The target was a transcriptional regulator of the PadR family.

Its sequence: MASERSDLLQGTLDMLVLKIVALEPAHGYGIAHRIQQISREVLQIQQGSLYPALHRLEKRGWLKADWRESETGRDAKFYSLTRLGRKQLESETANWARLSGAVELILKTAE

The starting minibinder: SLTPQERMRRTVATFERDFRRALAAGDQEAIWFAFEDAFGLAGRFDTKEQRTELVDRVMEAAEAQ

Modelled complex:
């Protein structure tokens, strides 16, 4: 069941995940925490949205996984960006710039 | 020693218990750690198919709540 704060569009979440992982490899909790931290808690990421997104991105070949010891001393699944993933992030970033610019133009149009 | 299938069943059962407990407590951090622990243990399986199956079963168990 989606929470009150899980209204982020699937494609937008996927783009943000690619971006965070591009900064440095991270496990799922770390990815969600970075999104929330950087967005100053405007974006709230739920487990039910994040883990399906990670699985989808990995299946498409945009993320790859390896297992490393986390800060807690336990094995964790870390994601890193593939070459295809970097290309996809670039495309998604360009598309977002175009979309967000168009939306701003409409919203700022005076009556 | 346990077979890979028995290890997988035990991992999913542990996740279910931890997840249910965390939900009942309203403990968001414990919910995150239940998933992270289960996915971390996936690395102990030898094949990609086994690791994918474990992830799928964990997600299915979470949806059943």
């Amino acid at each position: 069941m989606a929470s009150e704060r899980s209204d982020l569009l699937q494609g937008t979440l996927d783009m943000l995940v690619l971006k965070i992982v591009a900064l440095e490899p991270a496990h799922g909790y770390g990815i969600a925490h970075r999104i929330q931290q950087i967005s100053r808690e405007v974006l709230q990421i739920q487990q039910g949205s994040l883990y399906p997104a990670l699985h989808r991105l990995e299946k498409r070949g945009w993320l790859k996984a390896d297992w490393r010891e986390s800060e807690t001393g336990r094995d964790a699944k870390f994601y890193s960006l593939t070459r295809l993933g970097r290309k996809q992030l670039e495309s998604e970033t360009a598309n977002w710039a175009r979309l967000s610019g168009a939306v701003e133009l409409i919203l700022k149009t005076a009556e | 020693s346990l077979t890979p299938q028995e290890r997988m069943r035990r991992t999913v059962a542990t996740f279910e218990r931890d997840f249910r407990r965390a939900l009942a407590a309203g403990d968001q951090e414990a919910i995150w750690f239940a998933f992270e622990d289960a996915f971390g243990l996936a690395g102990r399986f030898d094949t990609k198919e086994q690791r994918t199956e474990l992830v799928d079963r964990v997600m299915e168990a979470a949806e059943a709540q």

All the structures and binding effects described here were predicted by computer, and none was measured in a laboratory.

The first round made two substitutions in the binder's second helix, F35→V and G43→Y. F35 had rested against the target's Q47 and Y51, while G43 only grazed its W67. The variant was far inferior to the starting design by the score, and it could not be placed reliably on the target. Valine may have left a gap, or tyrosine may have crowded W67, but the pairing hid their separate effects.

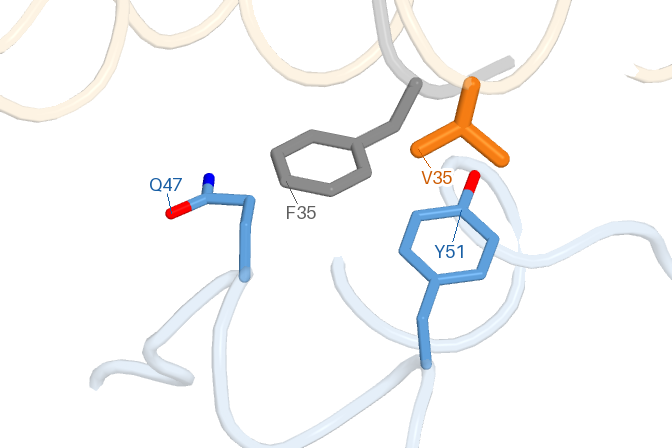
The binder's F35→V beside target Q47 and Y51, with the old side chain in gray, the new one in orange and target residues in blue. Here and below, any dashes link polar atoms that lie close in one sampled model; only those that persist from model to model count as bonds in the text.

Round two combined F35→L with E36→K. The binder's E36 had hydrogen-bonded to the target's H27 and Y51 and to the backbone of its G28 and Y29. By the score this pair was also far inferior, with no dependable binding arrangement. Backbone amides suit a negative carboxylate, so a positive lysine was probably a poor match, though losing the F35 ring could have contributed.

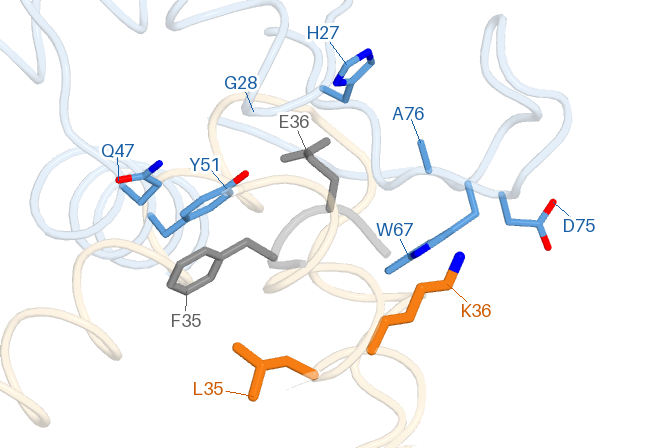
E36→K and F35→L, overlaid on the earlier design's pose, near target H27, G28, Q47 and Y51.

Round three tried I31→S, where the binder's isoleucine had leaned on target Q47. The result was superior by the score and became the best design so far. Serine kept the contact and added a hydrogen bond, suggesting that a small polar group suited the glutamine better. Elsewhere, binder F39 met target K77 and binder D56 formed a salt bridge with target K59, while binder E29 lost its hydrogen bond to target Y29.

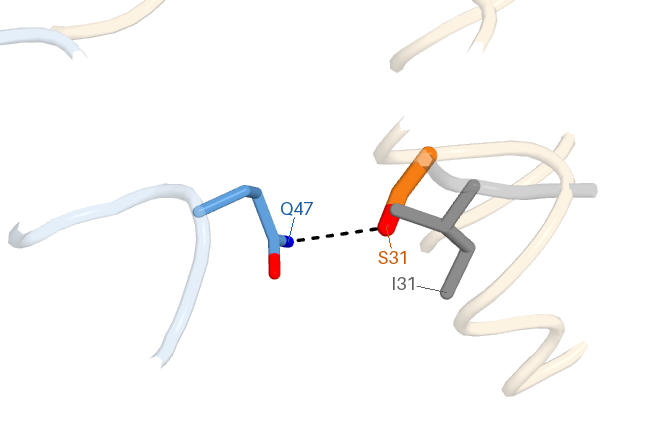
I31→S next to the target's Q47.

With S31 carried forward, round four made M59→A in the binder's third helix. The methionine had lain against target Y51, P52 and H55. Alanine proved far inferior by the score, and the complex became uncertain. A lone methyl group was probably too short to cover those rings.

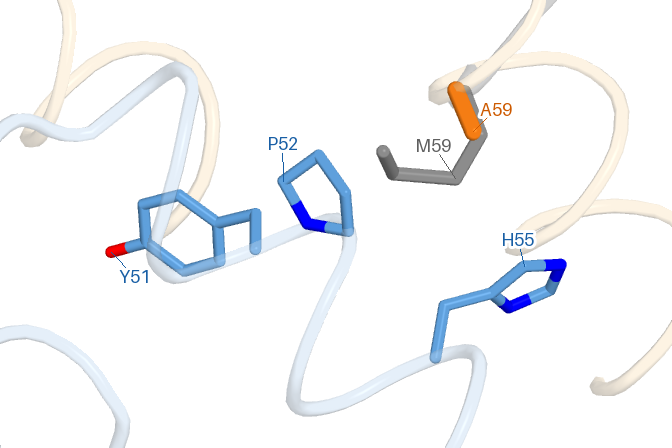
M59→A, superimposed on the earlier pose, with target Y51, P52 and H55.

In round five, G43→F put an aromatic ring where the binder had just brushed target W67. The score rated it far inferior to the best design so far. No trustworthy placement emerged, and the likely explanation was a lack of room for a large side chain there.

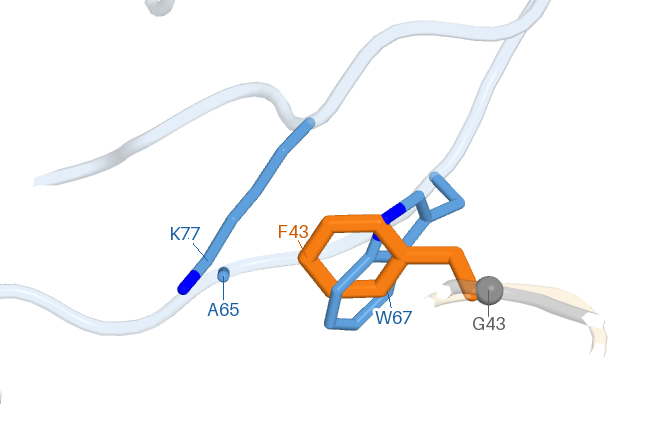
G43→F, laid over the earlier pose, among target A65, W67 and K77.

Round six made W32→G. This binder tryptophan had spread across the target's Y29, A32, I45, Q46, Q47, L50 and Y51. The variant came out about level by the score and was not kept. Glycine only skimmed target Q47 and Y51. Binder S31 lost its hydrogen bond to Q47, F35 its contact with Q47, and E36 its hydrogen bond to target H27. However, binder Q28 now touched target Q46 and hydrogen-bonded to the Q47 backbone, which may have compensated.

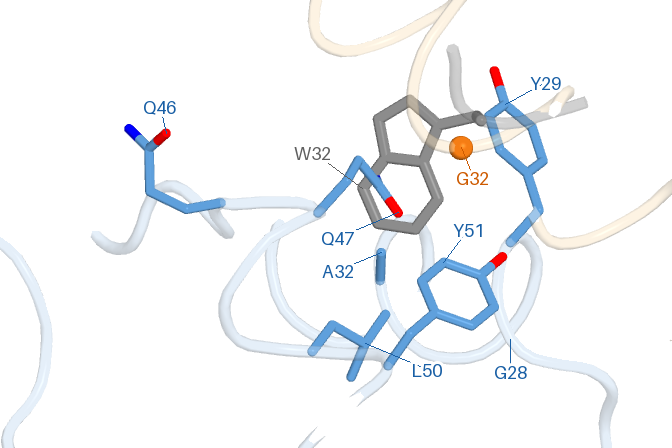
W32→G facing target Y29, A32, Q46, Q47, L50 and Y51.

Round seven paired W32→H with F35→S, putting smaller, more polar groups at two binder positions that had both touched target Q47 and Y51. This design was far inferior by the score and had no convincing fit. Since position 32 had tolerated even glycine, suspicion fell on the serine, although neither substitution was tested alone.

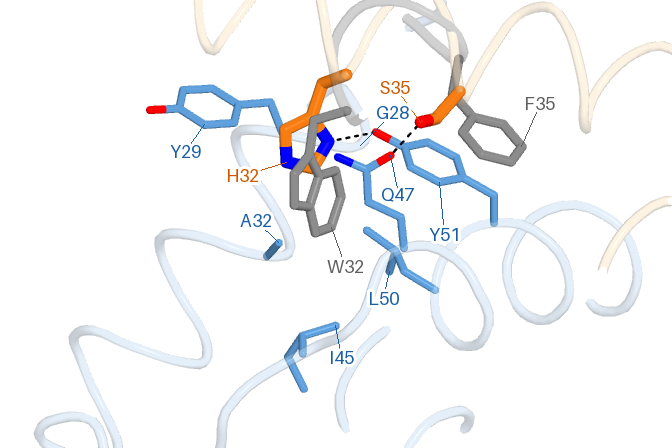
W32→H and F35→S with target Y29, A32, Q47, L50 and Y51.

Round eight brought E36→K together with R44→F. The binder's glutamate had held its hydrogen-bond network around target G28 and Y29, and its arginine had formed a salt bridge with target D75. By the score, the outcome was far inferior. The binder's position was left unresolved, and either the charge reversal or the removal of the salt bridge could have been responsible.

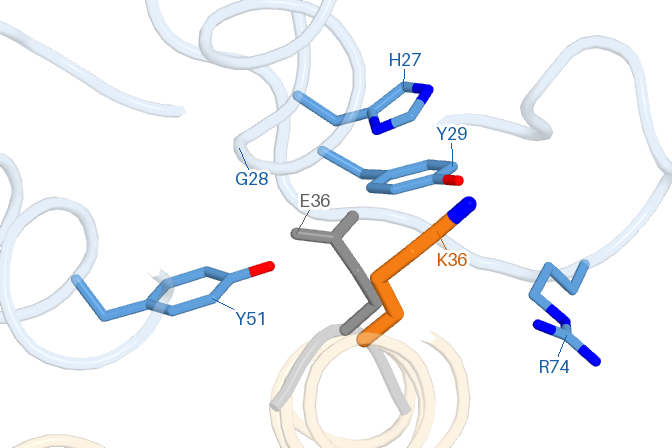
E36→K, mapped onto the earlier pose, beside target H27, G28, Y29, Y51 and R74.

Round nine changed that same glutamate alone, with E36→V. Once more the variant was far inferior by the score, without a credible complex. Valine could neither reach as far nor accept side-chain hydrogen bonds, so losing the links to target H27, Y51 and the nearby backbone was apparently enough, even without a positive charge.

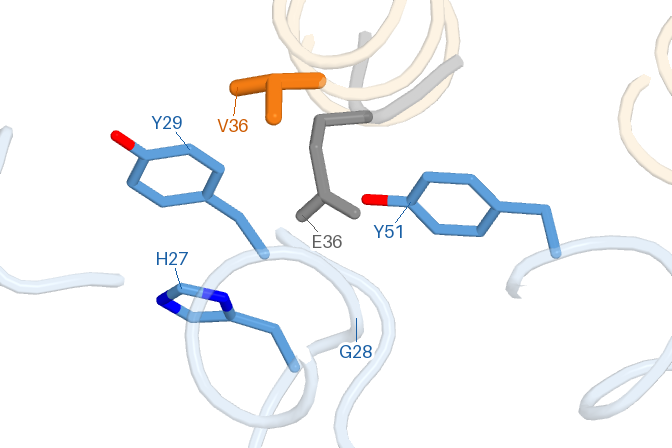
E36→V with target H27, G28, Y29 and Y51.

Round ten combined W32→V, at the binder's broad tryptophan contact, with F33→Y, whose original ring had touched target Y29. The score was essentially unchanged, and neither substitution was adopted. Valine reached target Y29 and Y51, while the new tyrosine found no lasting partner. Binder Q28 again met target Q46, and the hydrogen bonds from binder S31 to target Q47 and from binder E36 to target H27 disappeared. The tryptophan seemed less essential than its footprint suggested.

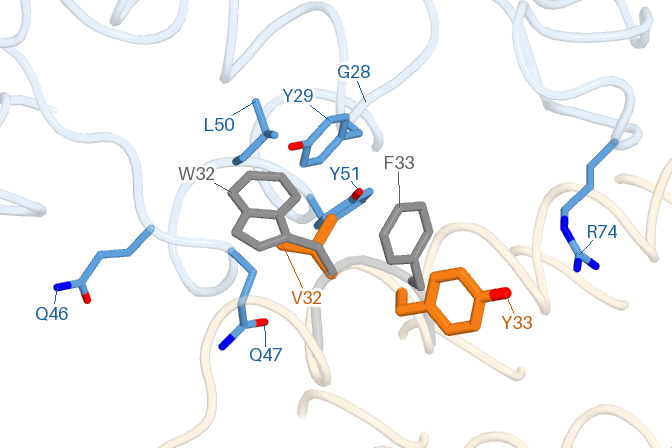
W32→V and F33→Y near target Y29, Q46, Q47, Y51 and R74.

Round eleven tried G43→V at the binder's glancing contact with target W67. It was far inferior by the score, and no reliable arrangement was found. Valine had now fared like phenylalanine and the tyrosine-containing pair, which suggested that even moderate bulk obstructed the helix's approach.

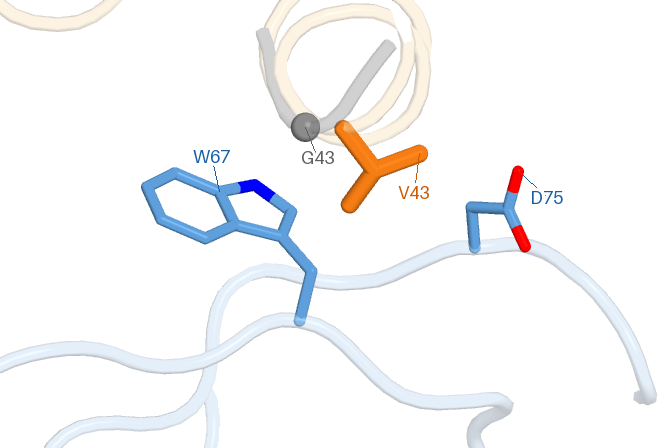
G43→V, overlaid on the earlier pose, with target W67 and D75.

In round twelve, W32→Y exchanged the binder's wide-reaching aromatic for another, and A42→I enlarged an alanine that had sat against target W67. The score placed this variant far below the best design so far, and its contacts could not be established. Crowding by isoleucine was plausible, given the earlier tolerance at position 32, but the tyrosine could not be cleared.

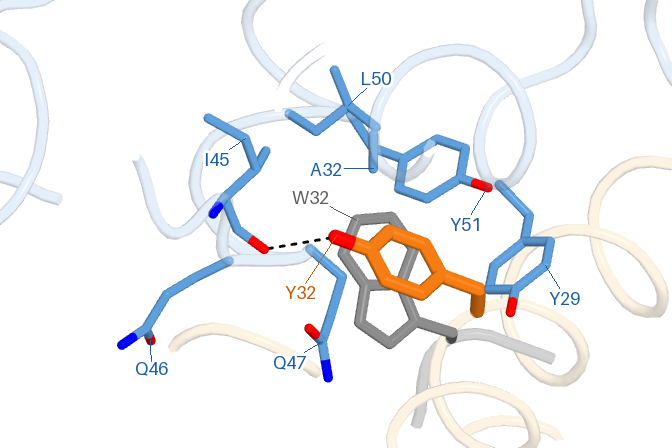
W32→Y against target Y29, A32, I45, Q46, Q47, L50 and Y51.

Round thirteen made G40→R. This binder glycine had lain in light contact with target W67, D75, A76 and K77. Arginine was far inferior by the score, leaving the binding geometry in doubt. Although the acidic D75 was nearby, the long side chain probably had no space where the binder's backbone ran so close to the target's strands.

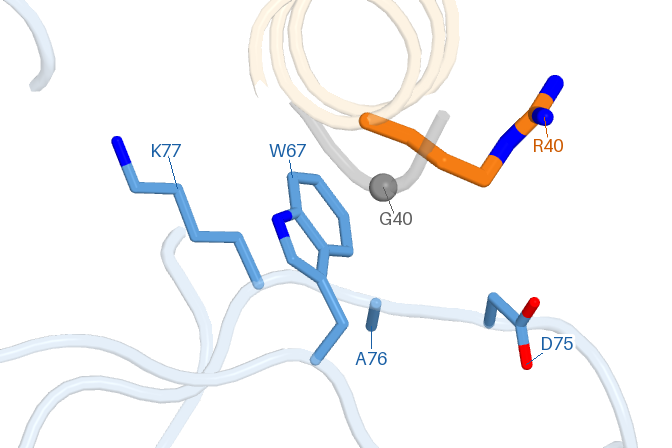
G40→R among target W67, D75, A76 and K77.

Round fourteen introduced L54→V and V58→I in the binder's third helix, where neither residue had consistently touched the target. The pair was superior by the score, and both were carried forward. The new residues made no steady contact either, so the interface did not explain the gain. A change in the binder's internal packing was one possibility.

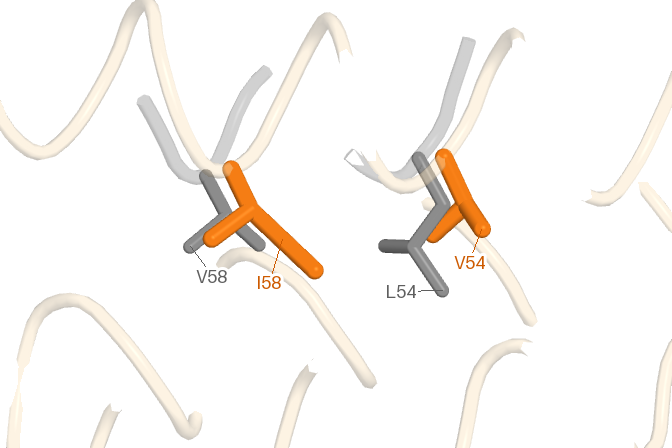
L54→V and V58→I, with no target residue close enough to be drawn.

Round fifteen tested M59→I at the binder methionine that had covered target Y51, P52 and H55. Superior by the score, this became the best design so far. Isoleucine kept P52 and H55 but gave up Y51, and binder S31 retained only its hydrogen bond to target Q47. Taken with the alanine result, this suggested a need for hydrophobic bulk, which a less flexible side chain could supply well.

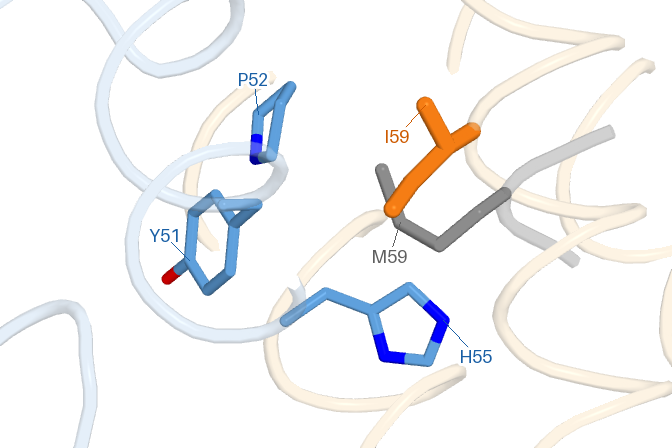
M59→I beside target Y51, P52 and H55.

Round sixteen joined S31→P to F35→Q. The binder's serine had hydrogen-bonded to target Q47, and its phenylalanine had pressed against Q47 and Y51. The combination was far inferior by the score and yielded no believable placement. Proline would have removed the hydroxyl and might have distorted the helix, while glutamine lacked the aromatic face, so either could have mattered.

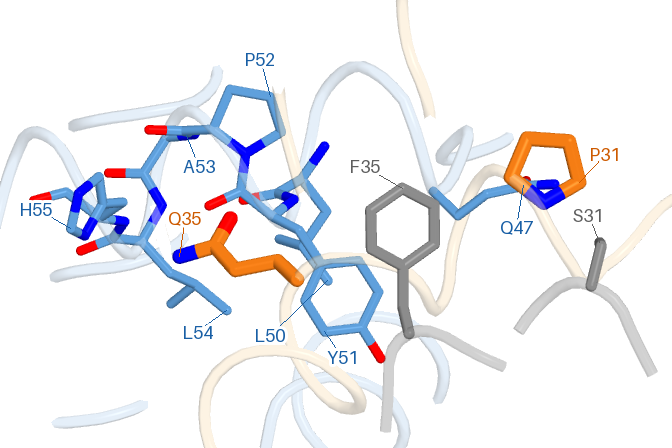
F35→Q and S31→P, superimposed on the earlier pose, near target Q47, L50, Y51 and P52.

Round seventeen made F35→Y, at that same ring, and T52→H, where the binder had faintly touched target H55 and K59. The variant roughly tied by the score and was not retained. Tyrosine preserved the contacts with target Q47 and Y51, while histidine settled against target H55 and hydrogen-bonded to target E58. Keeping an aromatic ring probably preserved the fit, but the added contacts brought no clear net benefit.

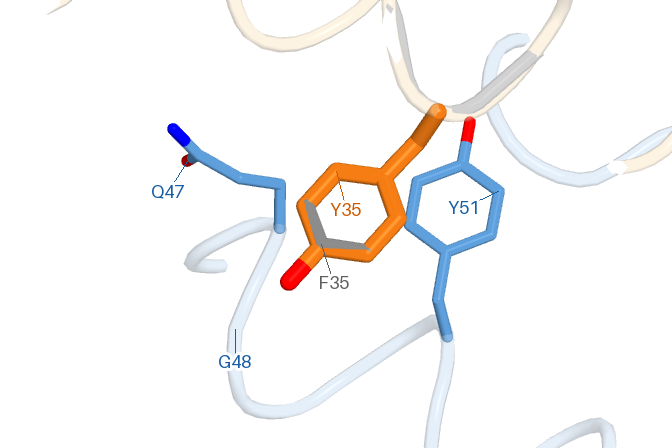
F35→Y with target Q47, G48 and Y51.

The best design overall came from round fifteen and carried I31→S, L54→V, V58→I and M59→I. It was far superior to the start by the score, with a confidently predicted interface.

Its sequence: SLTPQERMRRTVATFERDFRRALAAGDQEASWFAFEDAFGLAGRFDTKEQRTEVVDRIIEAAEAQ

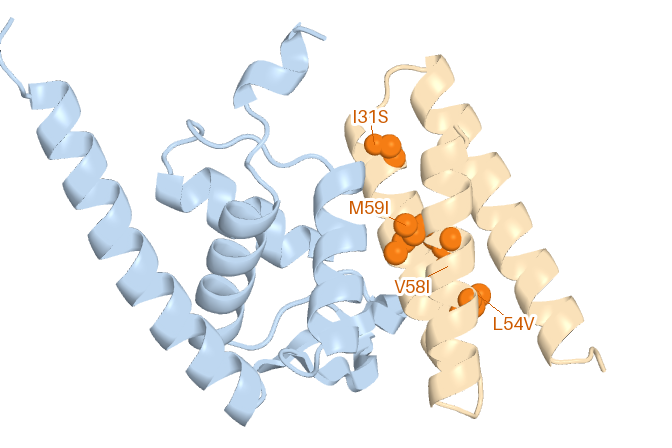
The whole final complex, with the target in pale blue, the binder in pale orange and side chains that differ from the start as orange spheres.

The predictions favored a binder whose second helix presented a glutamate at 36 to the target's H27, Y51 and the backbone of G28 and Y29, alongside an aromatic ring at 35 for target Q47 and Y51. The case for that ring rested on paired substitutions only. Serine was preferred to isoleucine at binder position 31, while position 32 tolerated small replacements despite its many contacts. In the best model, binder F39 also lay against target Y51 and K77, and binder D37 and D56 formed salt bridges with target R74 and K59, respectively, though none of those positions was varied.

On the binder's third helix, the predictions favored a substantial hydrophobic side chain at 59, with isoleucine the best tried, against target P52 and H55. They also favored the binder's V54 and I58 as a pair, away from the interface. For predicted binding, the things to avoid were removing the carboxylate at 36, losing the ring at 35, shrinking 59 to alanine, and adding bulk near target W67, where the binder fared best with glycine at 40 and 43 and, less certainly, alanine at 42.